Mutations in a nanobody against the ribonuclease P protein component

The surface this nanobody covers on the ribonuclease P protein component from unclassified Elusimicrobiota takes in helices, strands and loops. It mixes aromatic and aliphatic side chains with polar ones, many of them lysines and arginines. All structures and binding outcomes here are computed, and none has been measured.

Target sequence: MAPDAGAVRYTFSYDERLHRDRDFQHVFKKGRKLVHPALFIYVYRRPEGGEARRLGLVTSRKVGSAVKRNRLKRRLREIFRLNKHNLAPGIDIIFVLRSAAVSLDYRQLSEIVMGLFAKAGAVL

Starting nanobody (VHH): EVQLVESGGGLVQAGGFLRLSCELRGSSFFGIPMAWFRQAPGKEREFVAGMDPDGDTEEFVKGRFTISRDNAKSTVYLQMSSLKPEDTAIYFCARPKGYDLDYDESAYAYWGRGTQVTVSS

The predicted pose of the binder on its target:
């Protein structure tokens, strides 16, 4: 018998991404904003509920080149992918990366992200 | 459906002022990134100004061009002052594929038709 009842899937599917303008607009307009020098987070608890945690990523041109911005986005996707099961279901999240994020390594960024999730009340 | 419509171009004397408009049809501009590009004759399109989804702005021609928006009218503006003949170009508003602005035009999926700005001496 496979012991998958406790297994956690660490995928990052299309349904876990914010990709409609309306969804981004809603989170920016109605979500709770929390600020750190390296990044802002917006967290919106969908009133209709649902299971999915959905992620949107925004970087500033001030962060640097497209290569640097995409690298930071990949790090944030990885942090989300590995920790999403610790988050409340039915939430939409936007990260806005700031230039100060460029100097952070993965561990530092992860600690900031998880701290912001906790402060936003998003952790189960 | 996203549609971008520029207006406000024209002929103006050097030292003059012009305000370009970019109207977003079919949606609110709130939380929507967009940028102004320009293309002078024989040149590549170049970034002029942009506004991030959270309202942060960047202007390539600092001190002379200012980007702003009016969410009630679903419109973004490029206020151009102290115009010079080298500002002569077709001006485009553009929306990126995702939610990041970039200096490279290849990052943009949605473009207006452009509005001509001609600055005479």
């Amino acid at each position: 018998m496979a012991p998958d009842a406790g297994a956690v899937r660490y995928t990052f599917s299309y349904d876990e991404r914010l990709h409609r303008d309306r969804d981004f607009q809603h989170v920016f307009k109605k979500g709770r904003k929390l600020v750190h020098p390296a990044l802002f987070i917006y967290v919106y608890r969908r009133p209709e509920g649902g299971e999915a945690r959905r992620l949107g990523l925004v970087t500033s041109r001030k962060v640097g080149s497209a290569v640097k911005r995409n690298r930071l986005k990949r790090r944030l996707r990885e942090i989300f992918r590995l920790n999403k099961h610790n988050l409340a279901p039915g939430i939409d999240i936007i990260f806005v990366l700031r230039s100060a994020a460029v100097s952070l390594d993965y561990r530092q960024l992860s600690e900031i992200v998880m701290g912001l999730f906790a402060k936003a009340g998003a952790v189960l | 459906e996203v549609q971008l419509v520029e207006s406000g171009g024209g002929l103006v004397q050097a030292g003059g002022f012009l305000r370009l408009s970019c109207e977003l049809r079919g949606s609110s501009f709130f939380g929507i990134p967009m940028a102004w590009f320009r293309q002078a004759p024989g040149k590549e399109r170049e970034f002029v100004a942009g506004m991030d989804p959270d309202g942060d702005t960047e202007e390539f021609v600092k001190g002379r061009f200012t980007i702003s928006r009016d969410n009630a009218k679903s419109t973004v503006y490029l206020q151009m002052s102290s115009l010079k003949p080298e500002d002569t170009a077709i001006y485009f508003c553009a929306r990126p594929k995702g939610y990041d602005l970039d200096y490279d035009e290849s990052a943009y999926a949605y473009w207006g038709r452009g509005t001509q700005v001609t600055v005479s001496s």

Numbering runs sequentially along each chain and follows no antibody scheme. At the start, the binder's CDR1 lies along the target helix bearing D21, F24, Q25, F28 and K29. CDR2 reaches target F28, V58, R61 and K62, while CDR3 spans from target D21 and F24 to T59, R61, R69 and K73. Each mutant is made from the best design so far, called the working design, and compared with it.

The Y99F mutant is predicted to outperform the starting design and becomes the working design. In CDR3, the tyrosine hydrogen-bonds to target D21 and rests against D21 and F24. Phenylalanine gives up the hydrogen bonds but also reaches target F28 and V58, while binder I32 loses touch with D21. Removing the hydroxyl probably lets the ring settle further into this hydrophobic patch.

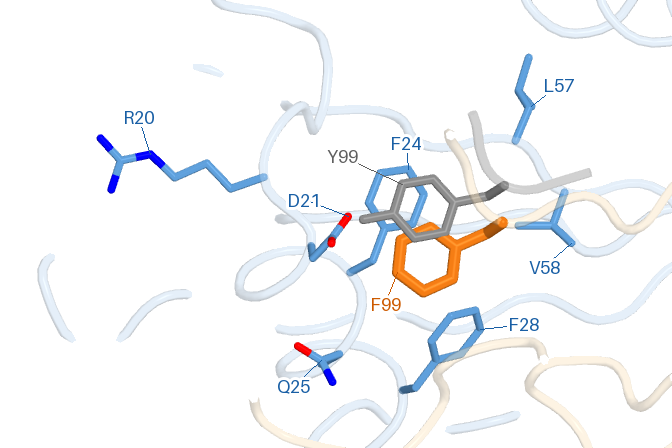
Y99F near target D21, F24, F28 and V58, with the old side chain in gray, the new one in orange and target residues in blue. Here and below, any dashes link polar atoms that lie close in one sampled model; the text counts only contacts that most of the models share.

Following S28D, the complex shows improved predicted binding, and the mutation is kept. This CDR1 position retains its backbone hydrogen bond to target Q25. The aspartate also lies against Q25 and forms a salt bridge with target K29, so charge pairing is a likely source of the gain.

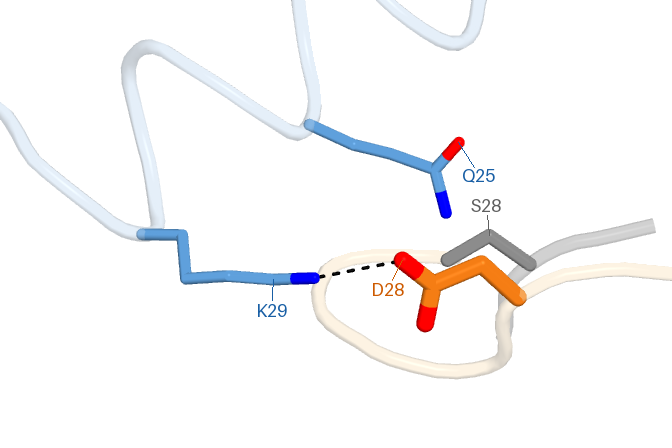
S28D beside target Q25 and K29.

With L101K, the binder is predicted to rank far below the working design, so leucine stays. The backbone of this CDR3 leucine hydrogen-bonds to the backbone of target R61, whereas lysine finds no lasting contact. Binder I32 also loses target Q25, and binder D54 its hydrogen bond to target Y42. A positive charge near so many basic residues may push the loop away.

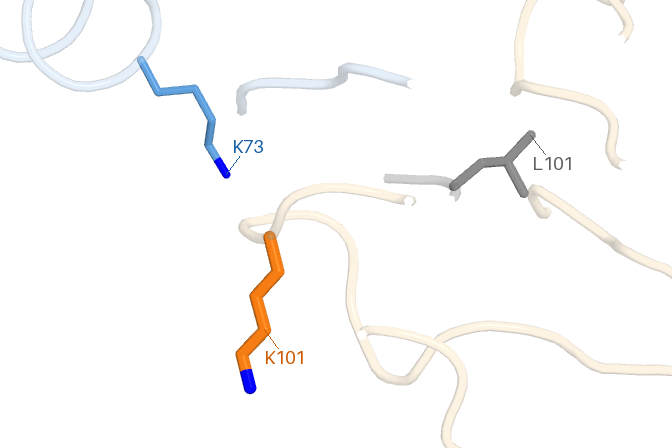
L101K and target K73, with the old binder laid onto the new pose.

F30L, compared with the working design, is predicted to reduce affinity sharply and is dropped. The CDR1 phenylalanine lies against target F28 and K29, with a backbone hydrogen bond to Q25. The leucine mutant cannot be placed reliably on the target, which suggests that the broad aromatic face matters beyond simple hydrophobicity.

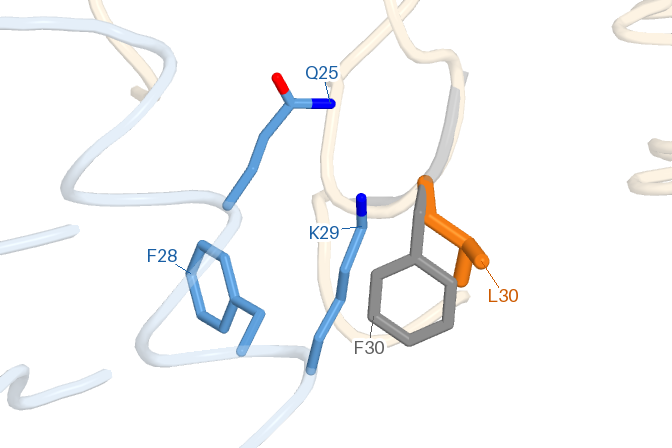
F30L with target Q25, F28 and K29.

Against the working design, I32H is computed to be far worse and is set aside. Isoleucine in CDR1 touches target Q25, and with histidine no dependable binding arrangement emerges. The polar ring may fit poorly, though the modest original contact does not explain so large a loss.

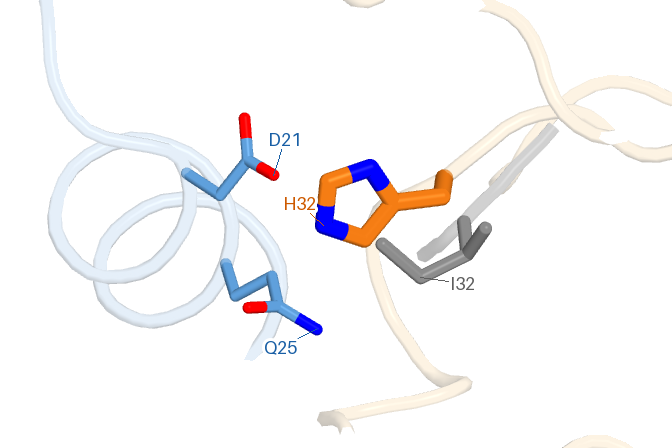
I32H laid onto the earlier design's pose, near target D21 and Q25.

The predicted outcome of D102I is a loss of binding, and aspartate is retained. Isoleucine at this CDR3 position still touches target R69 but cannot form the aspartate's salt bridge, the likely cost. CDR2 changes too: binder D52 gains a salt bridge to target R61, while binder P53, D54 and T57 lose contacts with target V58, Y42 and K62, respectively.

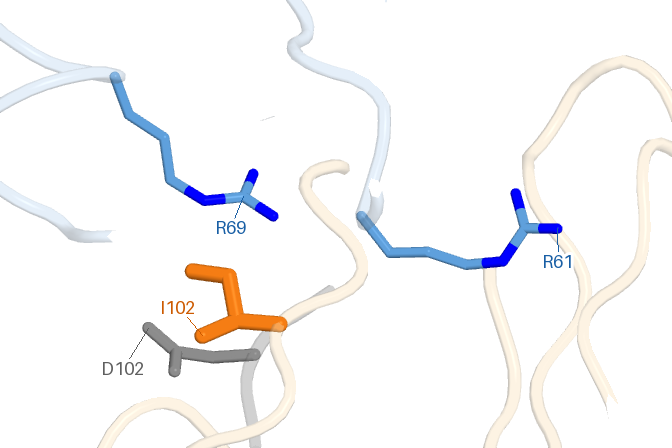
D102I beside target R61 and R69.

The I32S mutant is expected to roughly match the working design and is not adopted. Serine replaces packing against target Q25 with a hydrogen bond to it. Binder D28 loses its salt bridge to target K29 and binder F30 its backbone bond to Q25, so gains and losses in CDR1 may cancel.

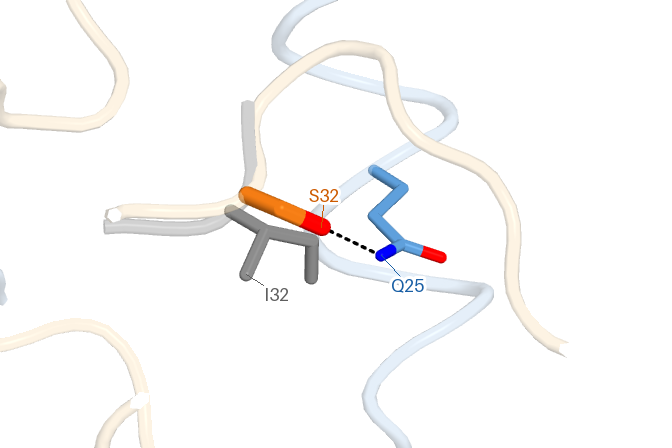
I32S next to target Q25.

Following F99T, modelled binding is severely impaired, and phenylalanine stays. In the working design its ring touches target D21, F24, Q25, F28 and V58. The threonine mutant has no trustworthy position on the target, plausibly because a short, polar side chain cannot span that patch.

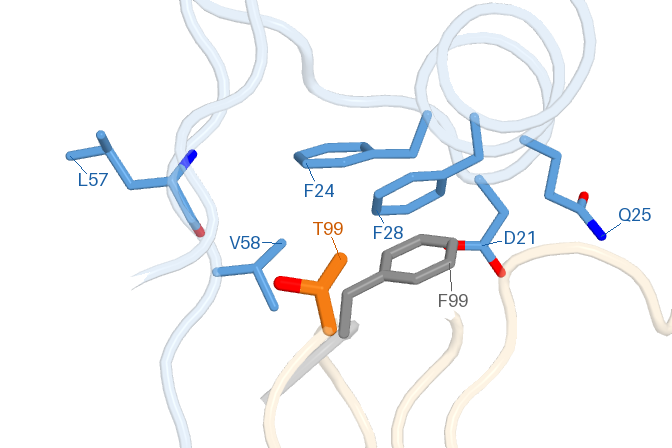
F99T laid onto the earlier design's pose, among target F24, F28 and V58.

With F99V, the binder likely ranks far below the working design in predicted affinity, and the mutation is discarded. Its placement is also uncertain. Valine resembles threonine in shape but is nonpolar, so a small hydrophobic group appears unable to replace the ring's contacts.

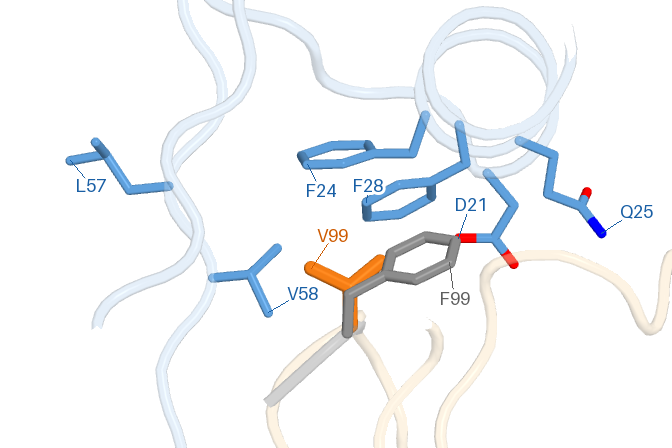
F99V overlaid on the earlier design's pose, with target F24, F28, L57 and V58.

F99R, compared with the working design, is predicted to weaken affinity greatly and is not kept. Arginine could in principle pair with target D21, but no convincing complex results. Burying its charge where the ring meets target F24, F28 and V58 would probably be costly.

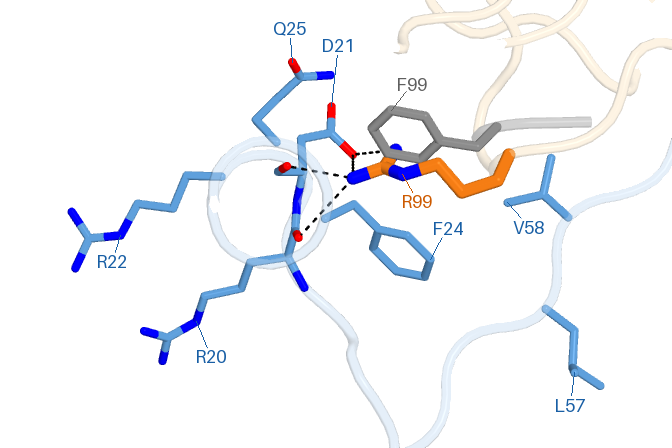
F99R near target R20, D21, R22, F24 and V58.

Set against the working design, Y103K comes out worse in the prediction, so tyrosine remains. Both side chains at this CDR3 position lie against target R61, but lysine brings a like charge close to it, and repulsion is the probable penalty. Binder F47 gains contact with R61, while binder F99 loses target Q25.

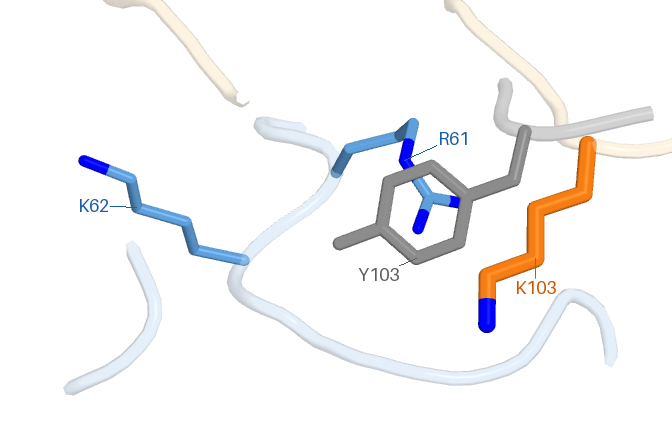
Y103K beside target R61 and K62.

The computed outcome of F99L is a large loss of binding, leaving the working design unchanged. Leucine is bigger than valine, yet this mutant too lacks a well-defined binding mode. The patch around target F24 and F28 seems to need the reach or flatness of a ring.

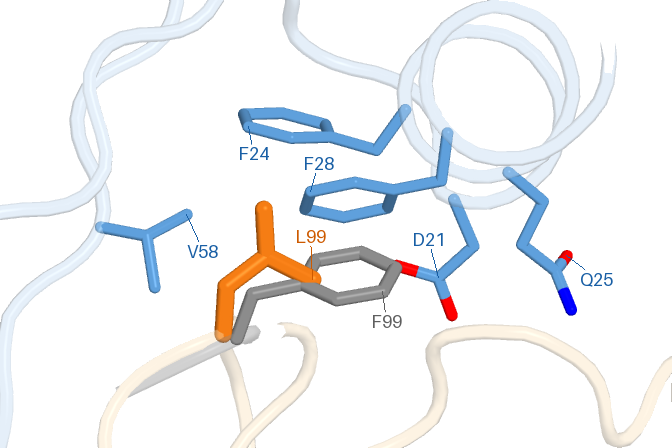
F99L laid onto the earlier design's pose, facing target F24, F28 and V58.

The F99S mutant is predicted to underperform the working design by a wide margin and is dropped. Where it would sit on the target is unclear. Serine would presumably leave most of the ring's space empty and offer a hydroxyl to largely nonpolar neighbours.

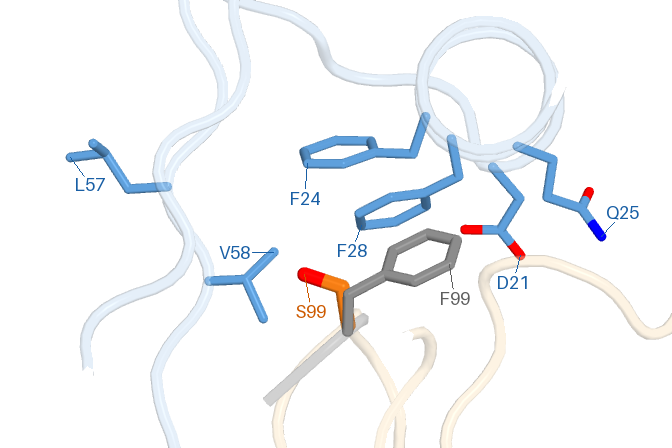
F99S overlaid on the earlier design's pose, near target D21, F24, F28 and V58.

Following F99Y, a return to the starting residue, predicted binding is impaired, and phenylalanine is retained. Tyrosine regains a hydrogen bond to target D21 and still touches D21, F24 and F28, but loses Q25 and V58. The ring appears to preserve the binding mode, while the hydroxyl costs more than it returns.

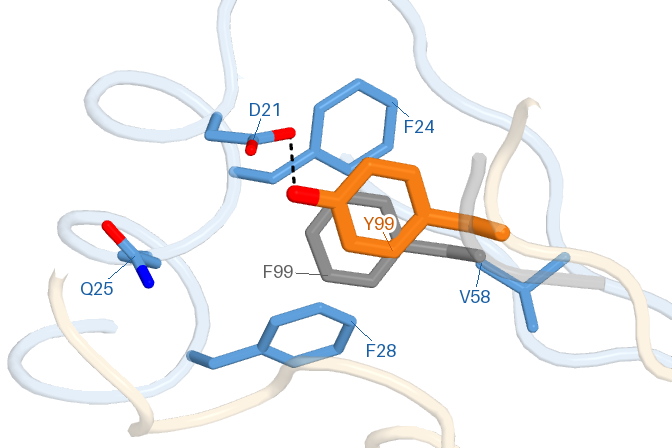
F99Y among target D21, F24, Q25, F28 and V58.

With L101F, the binder is expected to rank above the working design and takes its place. Phenylalanine keeps the backbone-to-backbone hydrogen bond with target R61, adds such a bond with T59 and rests on S60. The ring may seat CDR3 more closely along this target loop. Elsewhere, the salt bridge to target K62 passes from binder D56 to E58, and binder I32 and P53 lose contact with target Q25 and V58, respectively.

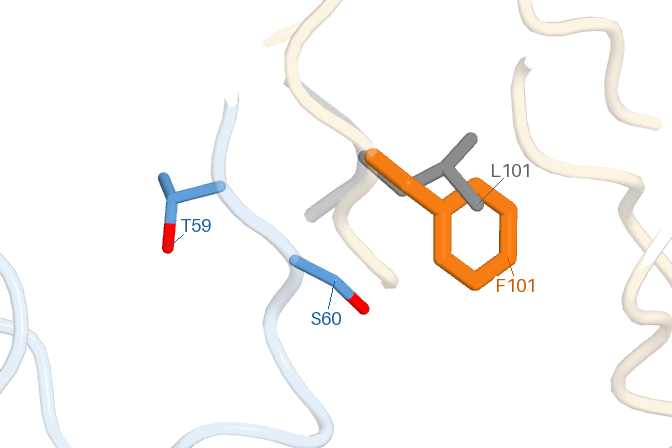
L101F beside target T59 and S60.

The reversion D28S, compared with the working design, is predicted to reduce affinity steeply, so aspartate stays. Serine holds the backbone bond to target Q25 but loses the packing there and the salt bridge to K29. Binder F30 also loses its bond to Q25, and binder T57 and E58 lose contacts with target K62. The aspartate may therefore help steady the interface beyond CDR1.

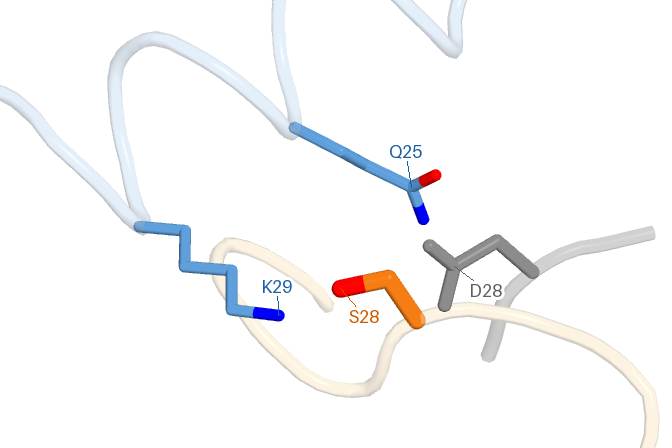
D28S with target Q25 and K29.

Made on the working design that now carries F101, F99Y is computed to be far worse and is discarded. Tyrosine keeps all the ring's packing partners and hydrogen-bonds to target D21 and Q25, so local contacts do not explain the loss. Binder D54 loses its bonds to target K33 and Y42, and binder E58 its packing against target K62, perhaps because accommodating the hydroxyl shifts the binder.

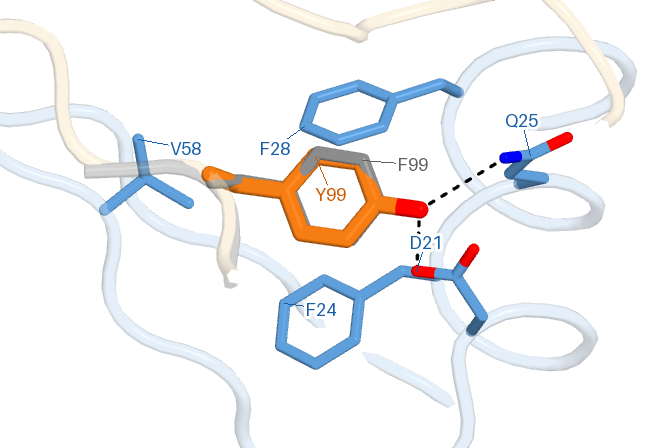
F99Y with target D21, F24, Q25, F28 and V58.

The predicted outcome of D54L is a gain in binding, and the mutation is kept. In CDR2, aspartate forms a salt bridge with target K33, hydrogen-bonds to Y42 and touches F40. Leucine gives up the polar bonds and nestles against target F40, Y42 and V96. These strand residues form a largely hydrophobic surface, which probably suits leucine better than a carboxylate that must shed water.

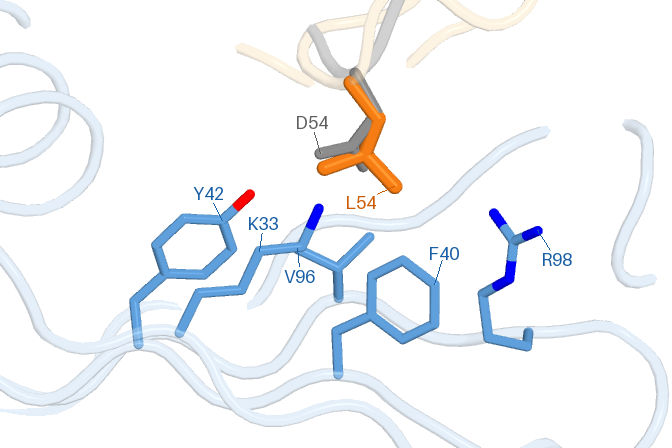
D54L among target K33, F40, Y42, V96 and R98.

The best design overall carries S28D, D54L, Y99F and L101F. It is predicted to bind far better than the start, and its interface is modelled with confidence.

Final sequence: EVQLVESGGGLVQAGGFLRLSCELRGSDFFGIPMAWFRQAPGKEREFVAGMDPLGDTEEFVKGRFTISRDNAKSTVYLQMSSLKPEDTAIYFCARPKGFDFDYDESAYAYWGRGTQVTVSS

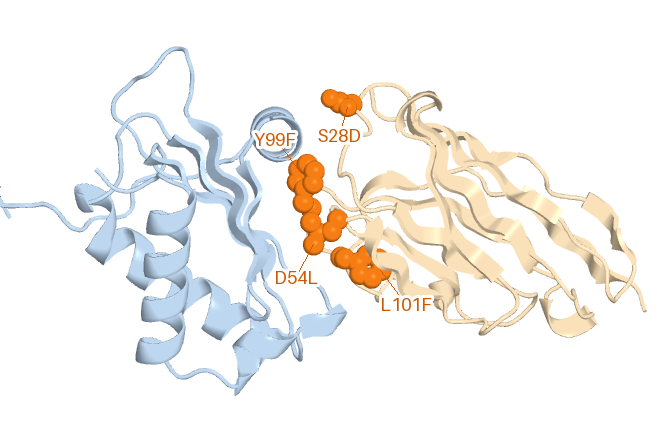
The whole final complex, with the target in pale blue, the binder in pale orange and the side chains that differ from the start as orange spheres.

For this target, the predictions favor a binder with a hydrophobic core of contacts. Phenylalanine at binder position 99 covers target F24, F28 and V58, and binder F30 lies against target F28 and K29. Phenylalanine is also preferred at binder 101, where the backbone pairs with target T59 and R61, and leucine at binder 54, over target F40, Y42 and V96.

Around that core, they favor acidic side chains facing basic ones, notably binder D28 at target K29 and binder D102 at target R61 and R69, although D54L shows that a salt bridge can be worth trading for packing. Binder D56, E58, R95 and D100 pair with target R98, K62, D21 and K73, respectively, but no mutant tests them. Binder position 32 tolerates serine as well as isoleucine. On the binder, the predictions argue against histidine at 32, leucine at 30, lysine at 101 or 103, removing the charge at 28 or 102, and either losing the ring or adding a hydroxyl at 99.